# Mutating a nanobody against a cupin type-2 domain-containing protein

The target was a cupin type-2 domain-containing protein, possibly just one domain of it. Its binding site combined strands and loops, mixing aromatic, aliphatic and charged side chains. All structures and binding effects described here were computed, not measured.

Target sequence: MLMQLNGVGVANVTFEPACRNNWHIHYGEKGGGQILLVTGGRGWYQEWGKEAQVLHAGDVVAIPVGVKHWHGAAKDSWFAHIAIEVPGENTSNEWLEPVSEEEYKKLK

Starting nanobody: EVQLVESGGGVVQPGGSLRLSCAASGFTFSKYAMYWYRQAAGIERELIASITRREYALYVDSVKGRFTISRDNSENTMYLQMNSLRAEDTGLYYCAAFQYLDGGDTEYWGQGTLVTVSS

Modelled complex:
Amino acid sequence: MLMQLNGVGVANVTFEPACRNNWHIHYGEKGGGQILLVTGGRGWYQEWGKEAQVLHAGDVVAIPVGVKHWHGAAKDSWFAHIAIEVPGENTSNEWLEPVSEEEYKKLK
Amino acid sequence: EVQLVESGGGVVQPGGSLRLSCAASGFTFSKYAMYWYRQAAGIERELIASITRREYALYVDSVKGRFTISRDNSENTMYLQMNSLRAEDTGLYYCAAFQYLDGGDTEYWGQGTLVTVSS
Repeated sequence: MLMQLNGVGVANVTFEPACRNNWHIHYGEKGGGQILLVTGGRGWYQEWGKEAQVLHAGDVVAIPVGVKHWHGAAKDSWFAHIAIEVPGENTSNEWLEPVSEEEYKKLK
Repeated sequence: EVQLVESGGGVVQPGGSLRLSCAASGFTFSKYAMYWYRQAAGIERELIASITRREYALYVDSVKGRFTISRDNSENTMYLQMNSLRAEDTGLYYCAAFQYLDGGDTEYWGQGTLVTVSS
């Protein structure tokens, strides 16, 4: 589902209920990071050290470089979004630990 | 054989300091994010600090400002400087090395080093 034009990558992503990615970081210089445009369902976005933010269709999330975060579906809902890769230099990702099941289950 | 060996634990009074070390061997240390977990009696092991391959240091709120994680890739060693220790910091401290990849995850654990904060 990934498309690219002039260094701008675009993907259409869907999560089944309770599915979420691990904590991770987008690296990059002179740009980088990711934009999520929520297209359906209900999901979560959380930066390390902050409270999780619920997401619904129409919401937009800008994910800065260097920020440990995760996103994914709510436990009782699918979740879909477009991911836009912001162009930058020396971009890469580091995938980290799974989201704690104990903490995830507290989200509603 | 992969090994993670913690050291530097001991008994210390409240307000004191300790420096933990985690010596790694048997894998390419610089390719792993490194983690400190702790386990108090009767409680599940909890993540307290991590340091990424790019040396980004991350902490849980209960230790932020008091603990400092660092790594020295040339010595294959991770450190945890613990200052302003409190009784609730008592527990068994584990280092871990995780690599999360598409197609498989790798997790290595140490045996732990005991930290006791008491008067």

Residues are numbered sequentially along each chain, not by an antibody scheme. The site centred on the target strand from S92 to E97 and its surroundings. The nanobody approached it with all three binding loops, or CDRs: Y35 in CDR1 hydrogen-bonded to target E97, CDR2 met target residues including Y27, W48, K68 and E94, and Y100 in CDR3 lay along target W95 to P98. Each trial mutated the parent sequence, meaning the best binder design so far, and was compared with it.

## Trial 1: T52N + Y100V

The T52N + Y100V variant was predicted to bind the target far worse. Binder T52, in CDR2, had hydrogen-bonded to target Y27 and touched target L96, while binder Y100 had covered target W95 to P98. Valine may have been too short to replace that ring, but the variant could not be placed reliably, and either mutation could have been responsible.

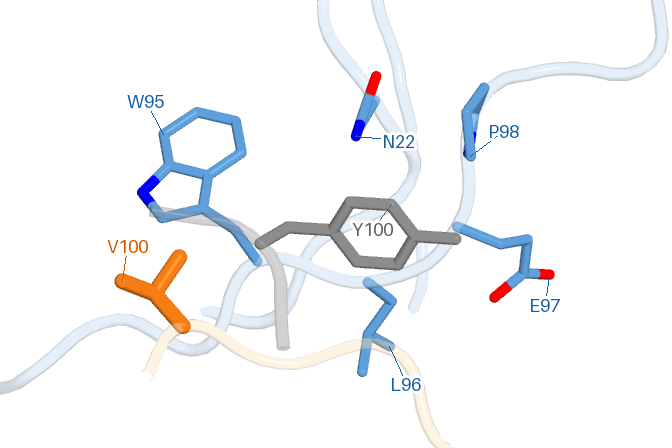
Y100V is overlaid on the parent's pose near target N22 and W95 to P98, with the old side chain gray, the new one orange and target residues blue. Throughout, dashed lines are the polar contacts of just the one model drawn; a bond that most other predictions lack is treated as absent in the text.

## Trial 2: L58D + Y100R

The L58D + Y100R form of the binder was modelled to grip the target far less tightly. Binder L58, in CDR2, had rested against target W48 and K68, and Y100R again removed the ring beside target W95 to P98. No dependable pose emerged. Burying a charged aspartate against tryptophan was plausibly costly, although the trial did not separate the two mutations.

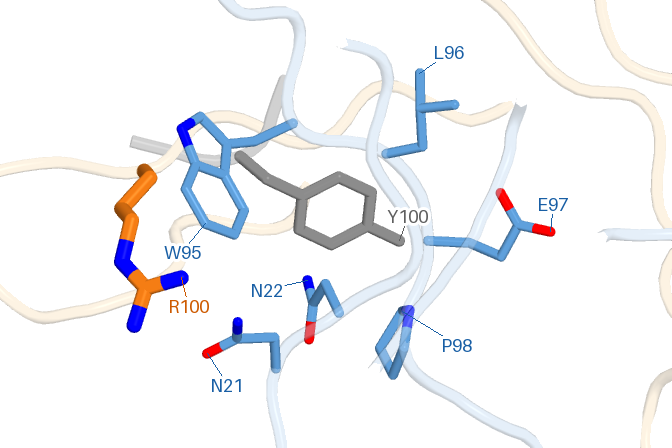
Y100R is shown with target N21, N22 and W95 to P98.

## Trial 3: Y35H

Checked in silico, Y35H looked like a large binder upgrade. The tyrosine had hydrogen-bonded to the backbone and side chain of target E97, whereas histidine simply packed against target L96 and E97. Nearby, binder L47 gained contact with target W48, and binder F98 with target E97. Binder T52 shifted from target Y27 and L96 to E94, and binder Y56 left target G66.

The smaller ring may have let the whole surface settle better, outweighing the lost hydrogen bonds. Y35H joined the parent sequence.

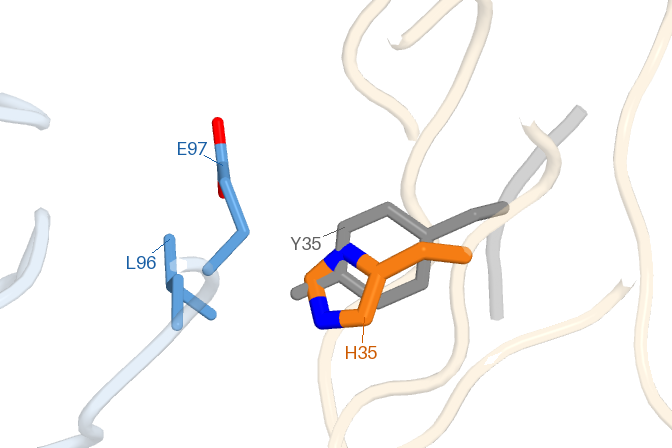
Y35H is shown with target L96 and E97.

## Trial 4: Y100R + D105Y

The Y100R + D105Y variant was predicted to bind the target better. Binder Y100 by now packed only against target W95, and arginine kept that contact. Also in CDR3, D105 had lacked a steady partner, whereas tyrosine reached target N22 and W95. Both new side chains suit a tryptophan surface, arginine through cation–π attraction and tyrosine through aromatic packing, so either might have helped. Both were carried forward.

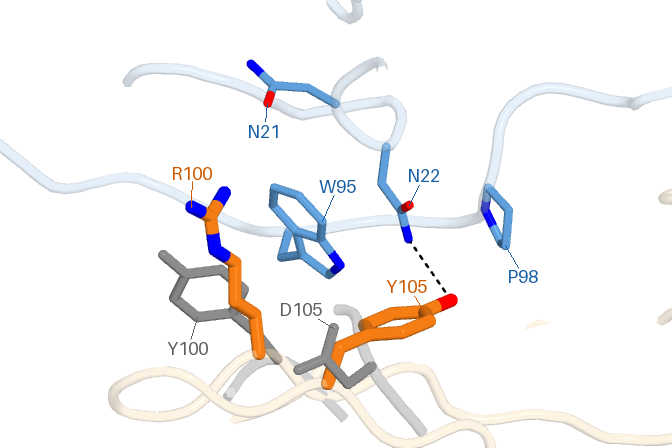
Y100R + D105Y is shown with target N21, N22, W95 and P98.

## Trial 5: A33S + F98W

The A33S + F98W form was expected to grip the target much less tightly. The backbone of binder A33, in CDR1, had hydrogen-bonded to target E94, and binder F98, in CDR3, had leaned on target E97 and P98. Both mutations added bulk, so crowding was a possible cause, but there was no trustworthy pose in which to check it.

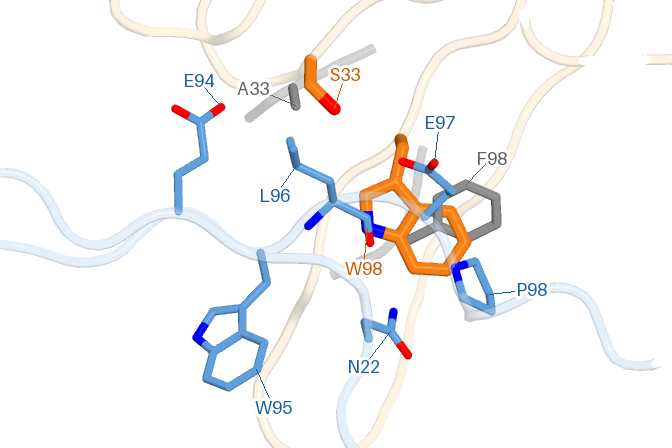
A33S + F98W is shown with target N22 and E94 to P98.

## Trial 6: H35Y + R100Y

In silico, H35Y + R100Y looked like a major downgrade. Both restored tyrosines kept the existing packing. Binder Y35 added a hydrogen bond to the backbone of target E97, and binder Y100 bonded to target N22 and the backbone of target L96. However, binder Y105 lost its hold on target N22 and W95, perhaps displaced by its new neighbour. Extra hydrogen bonds did not guarantee a better design.

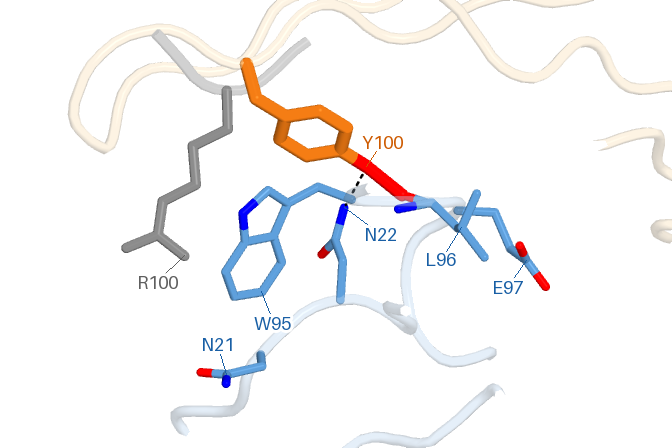
R100Y is shown with target N21, N22 and W95 to E97.

## Trial 7: A33V + H35R

The A33V + H35R variant was computed to bind the target far worse. These CDR1 positions had sat directly against the target strand, A33 at target E94 and H35 at target L96 and E97. The variant's placement was uncertain, but a branched valine, a long arginine or both may have exceeded the available room.

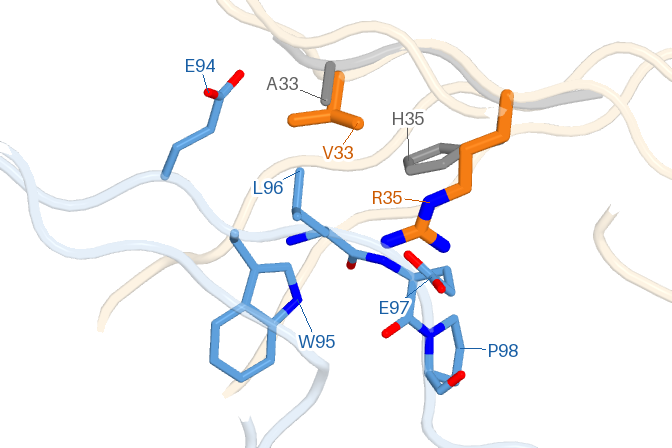
A33V + H35R is overlaid on the parent's pose beside target E94 to P98.

## Trial 8: R54K + L58Y

The R54K + L58Y form was predicted to grip the target more tightly. In CDR2, lysine at 54 lay against target Y27 as arginine had. Binder L58 had only grazed target K68 and L96, whereas tyrosine packed against target I25, W48 and K68. Binder S50 also gained a hydrogen bond to target E97. The broad ring probably filled this largely nonpolar patch better, though it was never tested alone. Both mutations entered the parent sequence.

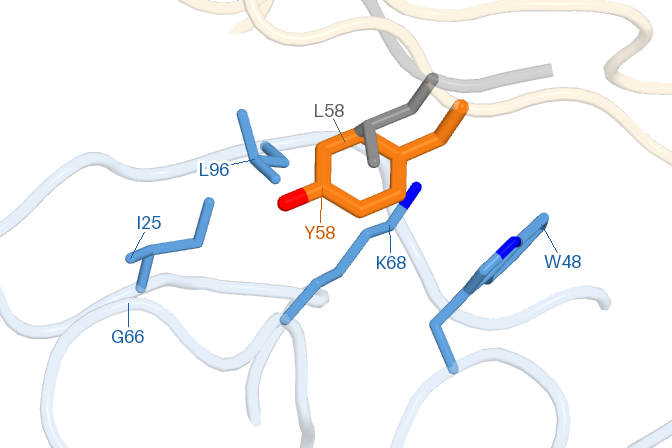
L58Y is shown with target I25, W48, G66, K68 and L96.

## Trial 9: T52E

Checked computationally, T52E looked like a downgrade. The threonine had lightly brushed target I25, Y27, E94 and L96. Glutamate packed against target I25 and hydrogen-bonded to target Y27, but brought its negative charge close to target E94. Binder R53 lost its salt bridge to that residue, and binder Y58 lost contact with target I25. Repulsion and disturbed neighbours likely outweighed the gains.

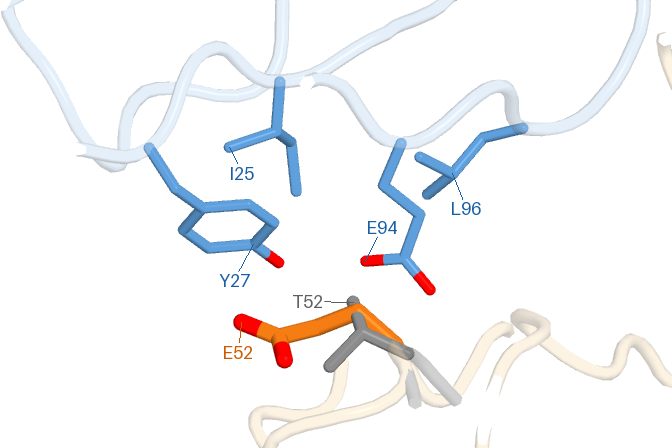
T52E is shown with target I25, Y27, E94 and L96.

## Trial 10: H35Y + R53H

The H35Y + R53H variant was predicted to bind the target much worse. Binder R53, in CDR2, had hydrogen-bonded to target S92 and the N93 backbone and formed a salt bridge with target E94. Histidine gave these up, though it still touched target Y27 and hydrogen-bonded to E94.

Binder Y35 regained its bond to the target E97 backbone, while binder A33 and S50 lost theirs to target E94 and E97, respectively. This fitted the earlier evidence against tyrosine at 35, without clearing R53H.

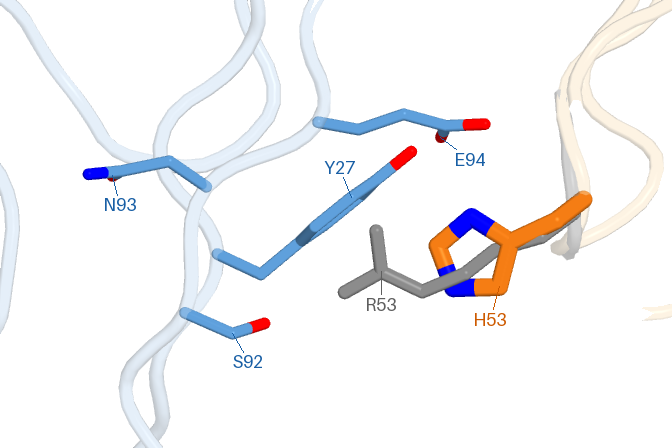
R53H is shown with target Y27 and S92 to E94.

## Trial 11: R53E + Y58Q

The R53E + Y58Q form was modelled to grip the target far less tightly. Glutamate at 53 kept the backbone hydrogen bond to target E94 but replaced the salt bridge with a pair of like charges. Glutamine at 58 hydrogen-bonded to target K68 but no longer covered target I25 and W48. Repulsion, lost nonpolar packing or both could have explained the drop.

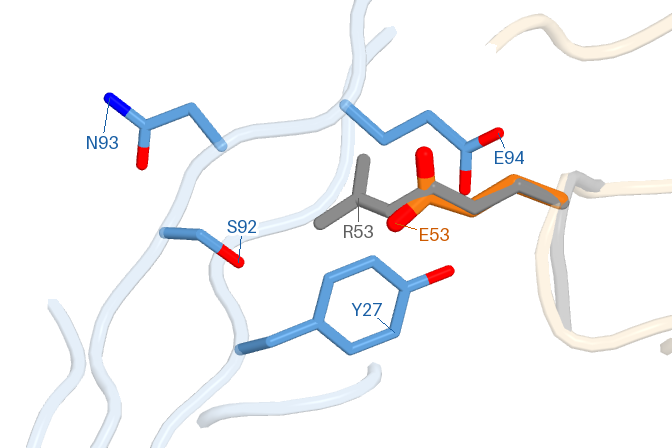
R53E is shown with target Y27 and S92 to E94.

## Trial 12: T52R + Y58T

Evaluated in silico, T52R + Y58T looked like a severe downgrade. A long arginine replaced the small residue near target Y27 and E94, and a short threonine replaced the ring spanning target I25, W48 and K68. The pair may have overfilled one spot and emptied the other, but no reliable pose was available to confirm this.

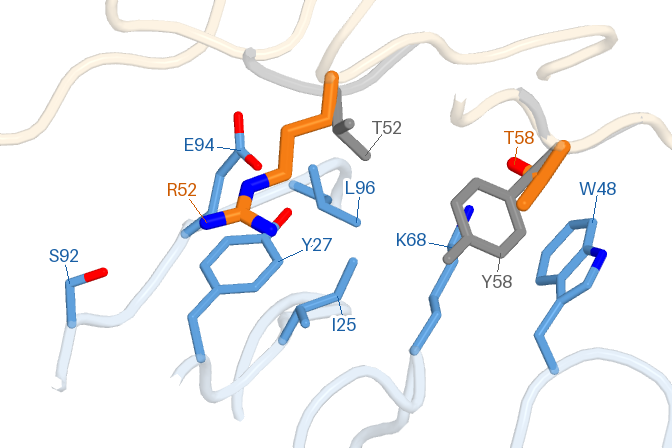
T52R + Y58T is overlaid on the parent's pose among target I25, Y27, W48, K68, S92, E94 and L96.

## Trial 13: A33N

The A33N variant was expected to bind the target far worse. Alanine had nestled against target E94 and bonded to it through its own backbone. Asparagine instead made side-chain hydrogen bonds to target E94 and the W95 backbone, and touched target L96. Binder S50 lost its bond to target E97, and binder R53 lost target Y27 and S92, suggesting that the larger residue had unseated CDR2.

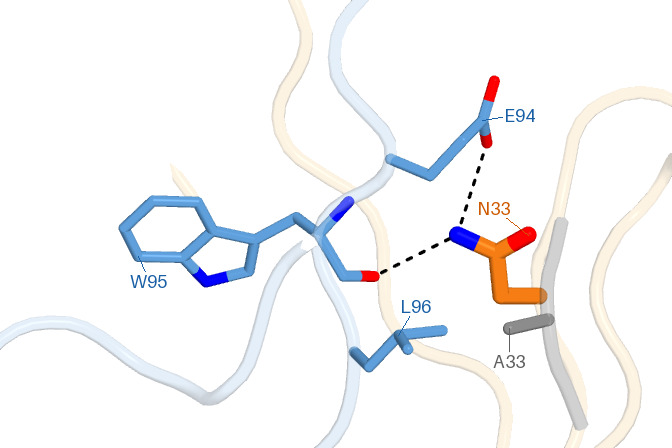
A33N is shown with target E94, W95 and L96.

## Trial 14: R53S + Y105D

The R53S + Y105D form was predicted to grip the target about as tightly. Serine hydrogen-bonded to target E94 but lacked arginine's salt bridge and its reach to target Y27, S92 and N93. Binder Y105 had bonded to target N22 and packed against W95, whereas aspartate scarcely reached target N22. The contacts did not explain why these losses cost so little. The parent sequence stayed unchanged.

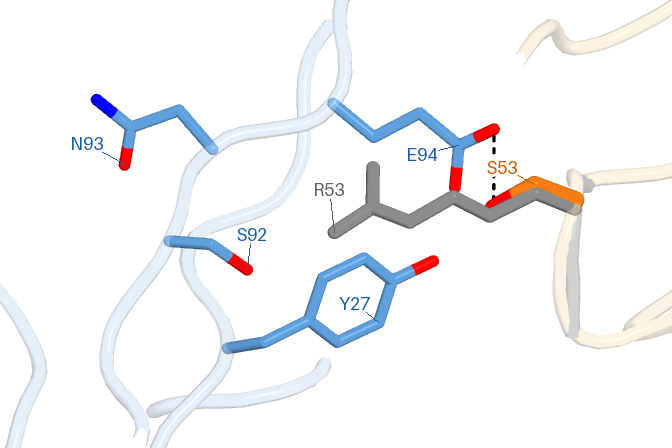
R53S is shown with target Y27 and S92 to E94.

## Trial 15: A33Y

Checked in silico, A33Y looked like a large downgrade. Alanine had fitted closely against target E94, and with tyrosine the binder found no convincing pose. Together with A33N, this suggested that position 33 had room for little more than a methyl group.

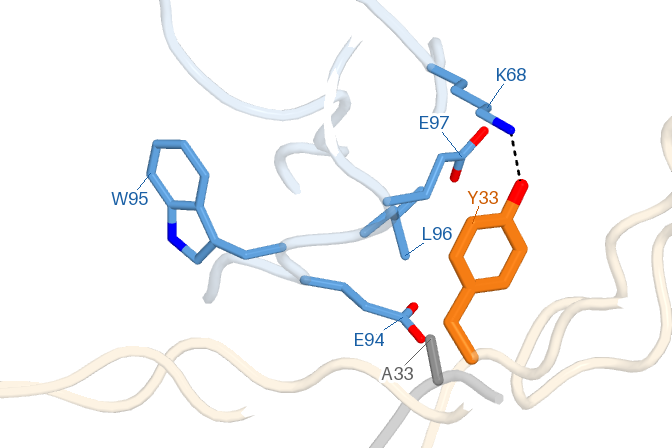
A33Y is shown with target K68 and E94 to E97.

## Trial 16: S50K + E107R

The S50K + E107R variant was computed to bind the target far worse. Binder S50, in CDR2, had hydrogen-bonded to target E97, while binder E107, in CDR3, had only skimmed target P98. Lysine's charge complemented target E97, but its length may not have fitted. With two mutations and an uncertain pose, the cause remained open.

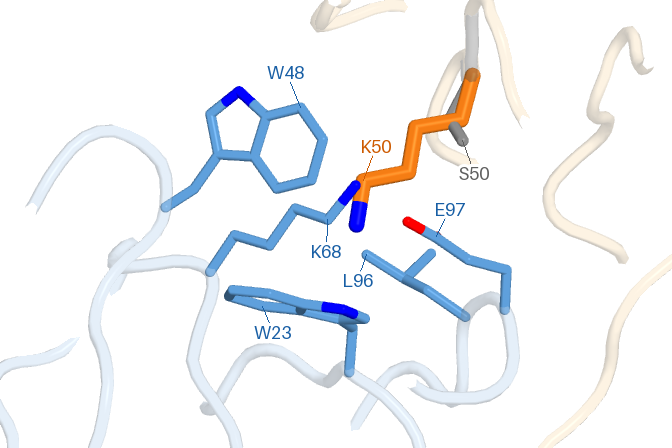
S50K is overlaid on the parent's pose near target W23, W48, K68, L96 and E97.

## Trial 17: Y32F

The Y32F form was modelled to grip the target roughly as tightly. Either ring at this CDR1 position made only glancing contact with target E94, so the tyrosine hydroxyl apparently contributed little. The mutation was not kept.

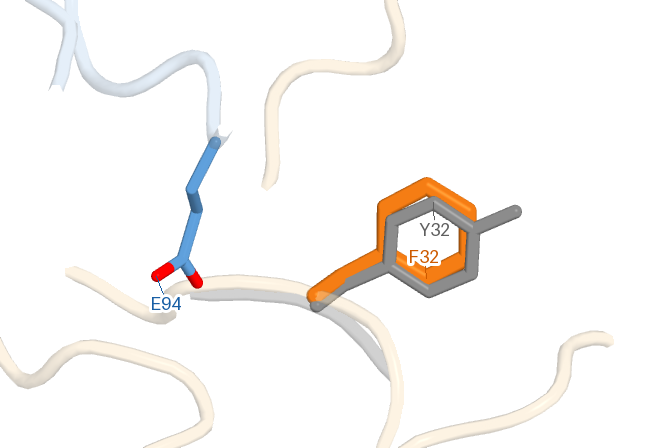
Y32F is shown with target E94.

## Trial 18: H35K

In silico, H35K looked like a steep downgrade. Histidine had packed against target L96 and E97, whereas the lysine variant could not be placed with confidence. A positive charge near target E97 seemingly could not substitute for the fit of a compact, flat ring.

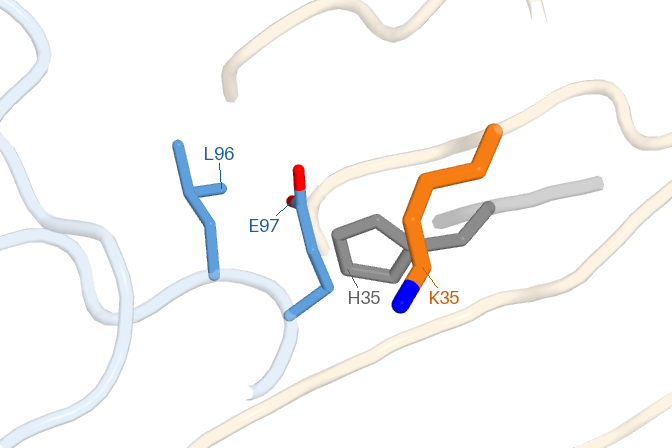
H35K is shown with target L96 and E97.

## The resulting design

The best design came from trial 8 and carried Y35H + R54K + L58Y + Y100R + D105Y. It was predicted to bind far better than the starting nanobody, with a confidently modelled interface.

Final sequence: EVQLVESGGGVVQPGGSLRLSCAASGFTFSKYAMHWYRQAAGIERELIASITRKEYAYYVDSVKGRFTISRDNSENTMYLQMNSLRAEDTGLYYCAAFQRLDGGYTEYWGQGTLVTVSS

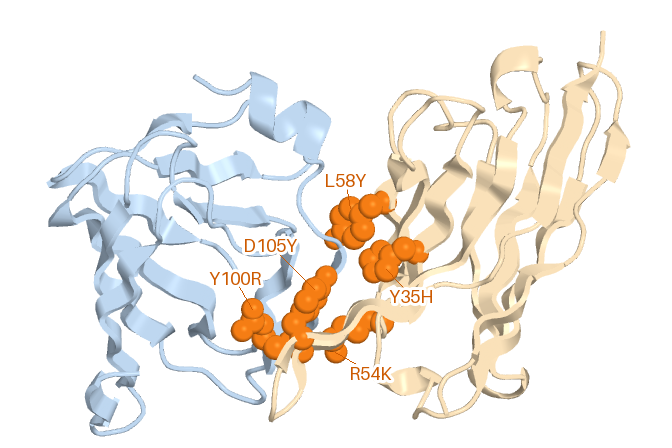
The whole final complex is shown with the target pale blue, the binder pale orange and the mutated side chains as orange spheres.

## What this target wanted from a binder

The predictions most clearly favored compact binder residues against the target strand: alanine at 33 beside target E94, and histidine at 35 over target L96 and E97. Single mutations supported both choices. Paired mutations suggested, less firmly, tyrosine at 58 across target I25, W48 and K68, a small hydrogen-bonding serine at 50 beside target E97, and phenylalanine at 98 against target E97 and P98.

Binder R100 and Y105 were favored together around target W95, and binder R53 complemented target E94. However, R53 and Y105 could be jointly replaced with little predicted change, so neither appeared essential.

The predictions argued against larger residues at binder position 33, tyrosine or long basic side chains at 35, and negative charge near target E94, whether at binder 52 or, less certainly, 53. They favored a close overall fit above new hydrogen bonds made at the expense of neighbouring contacts.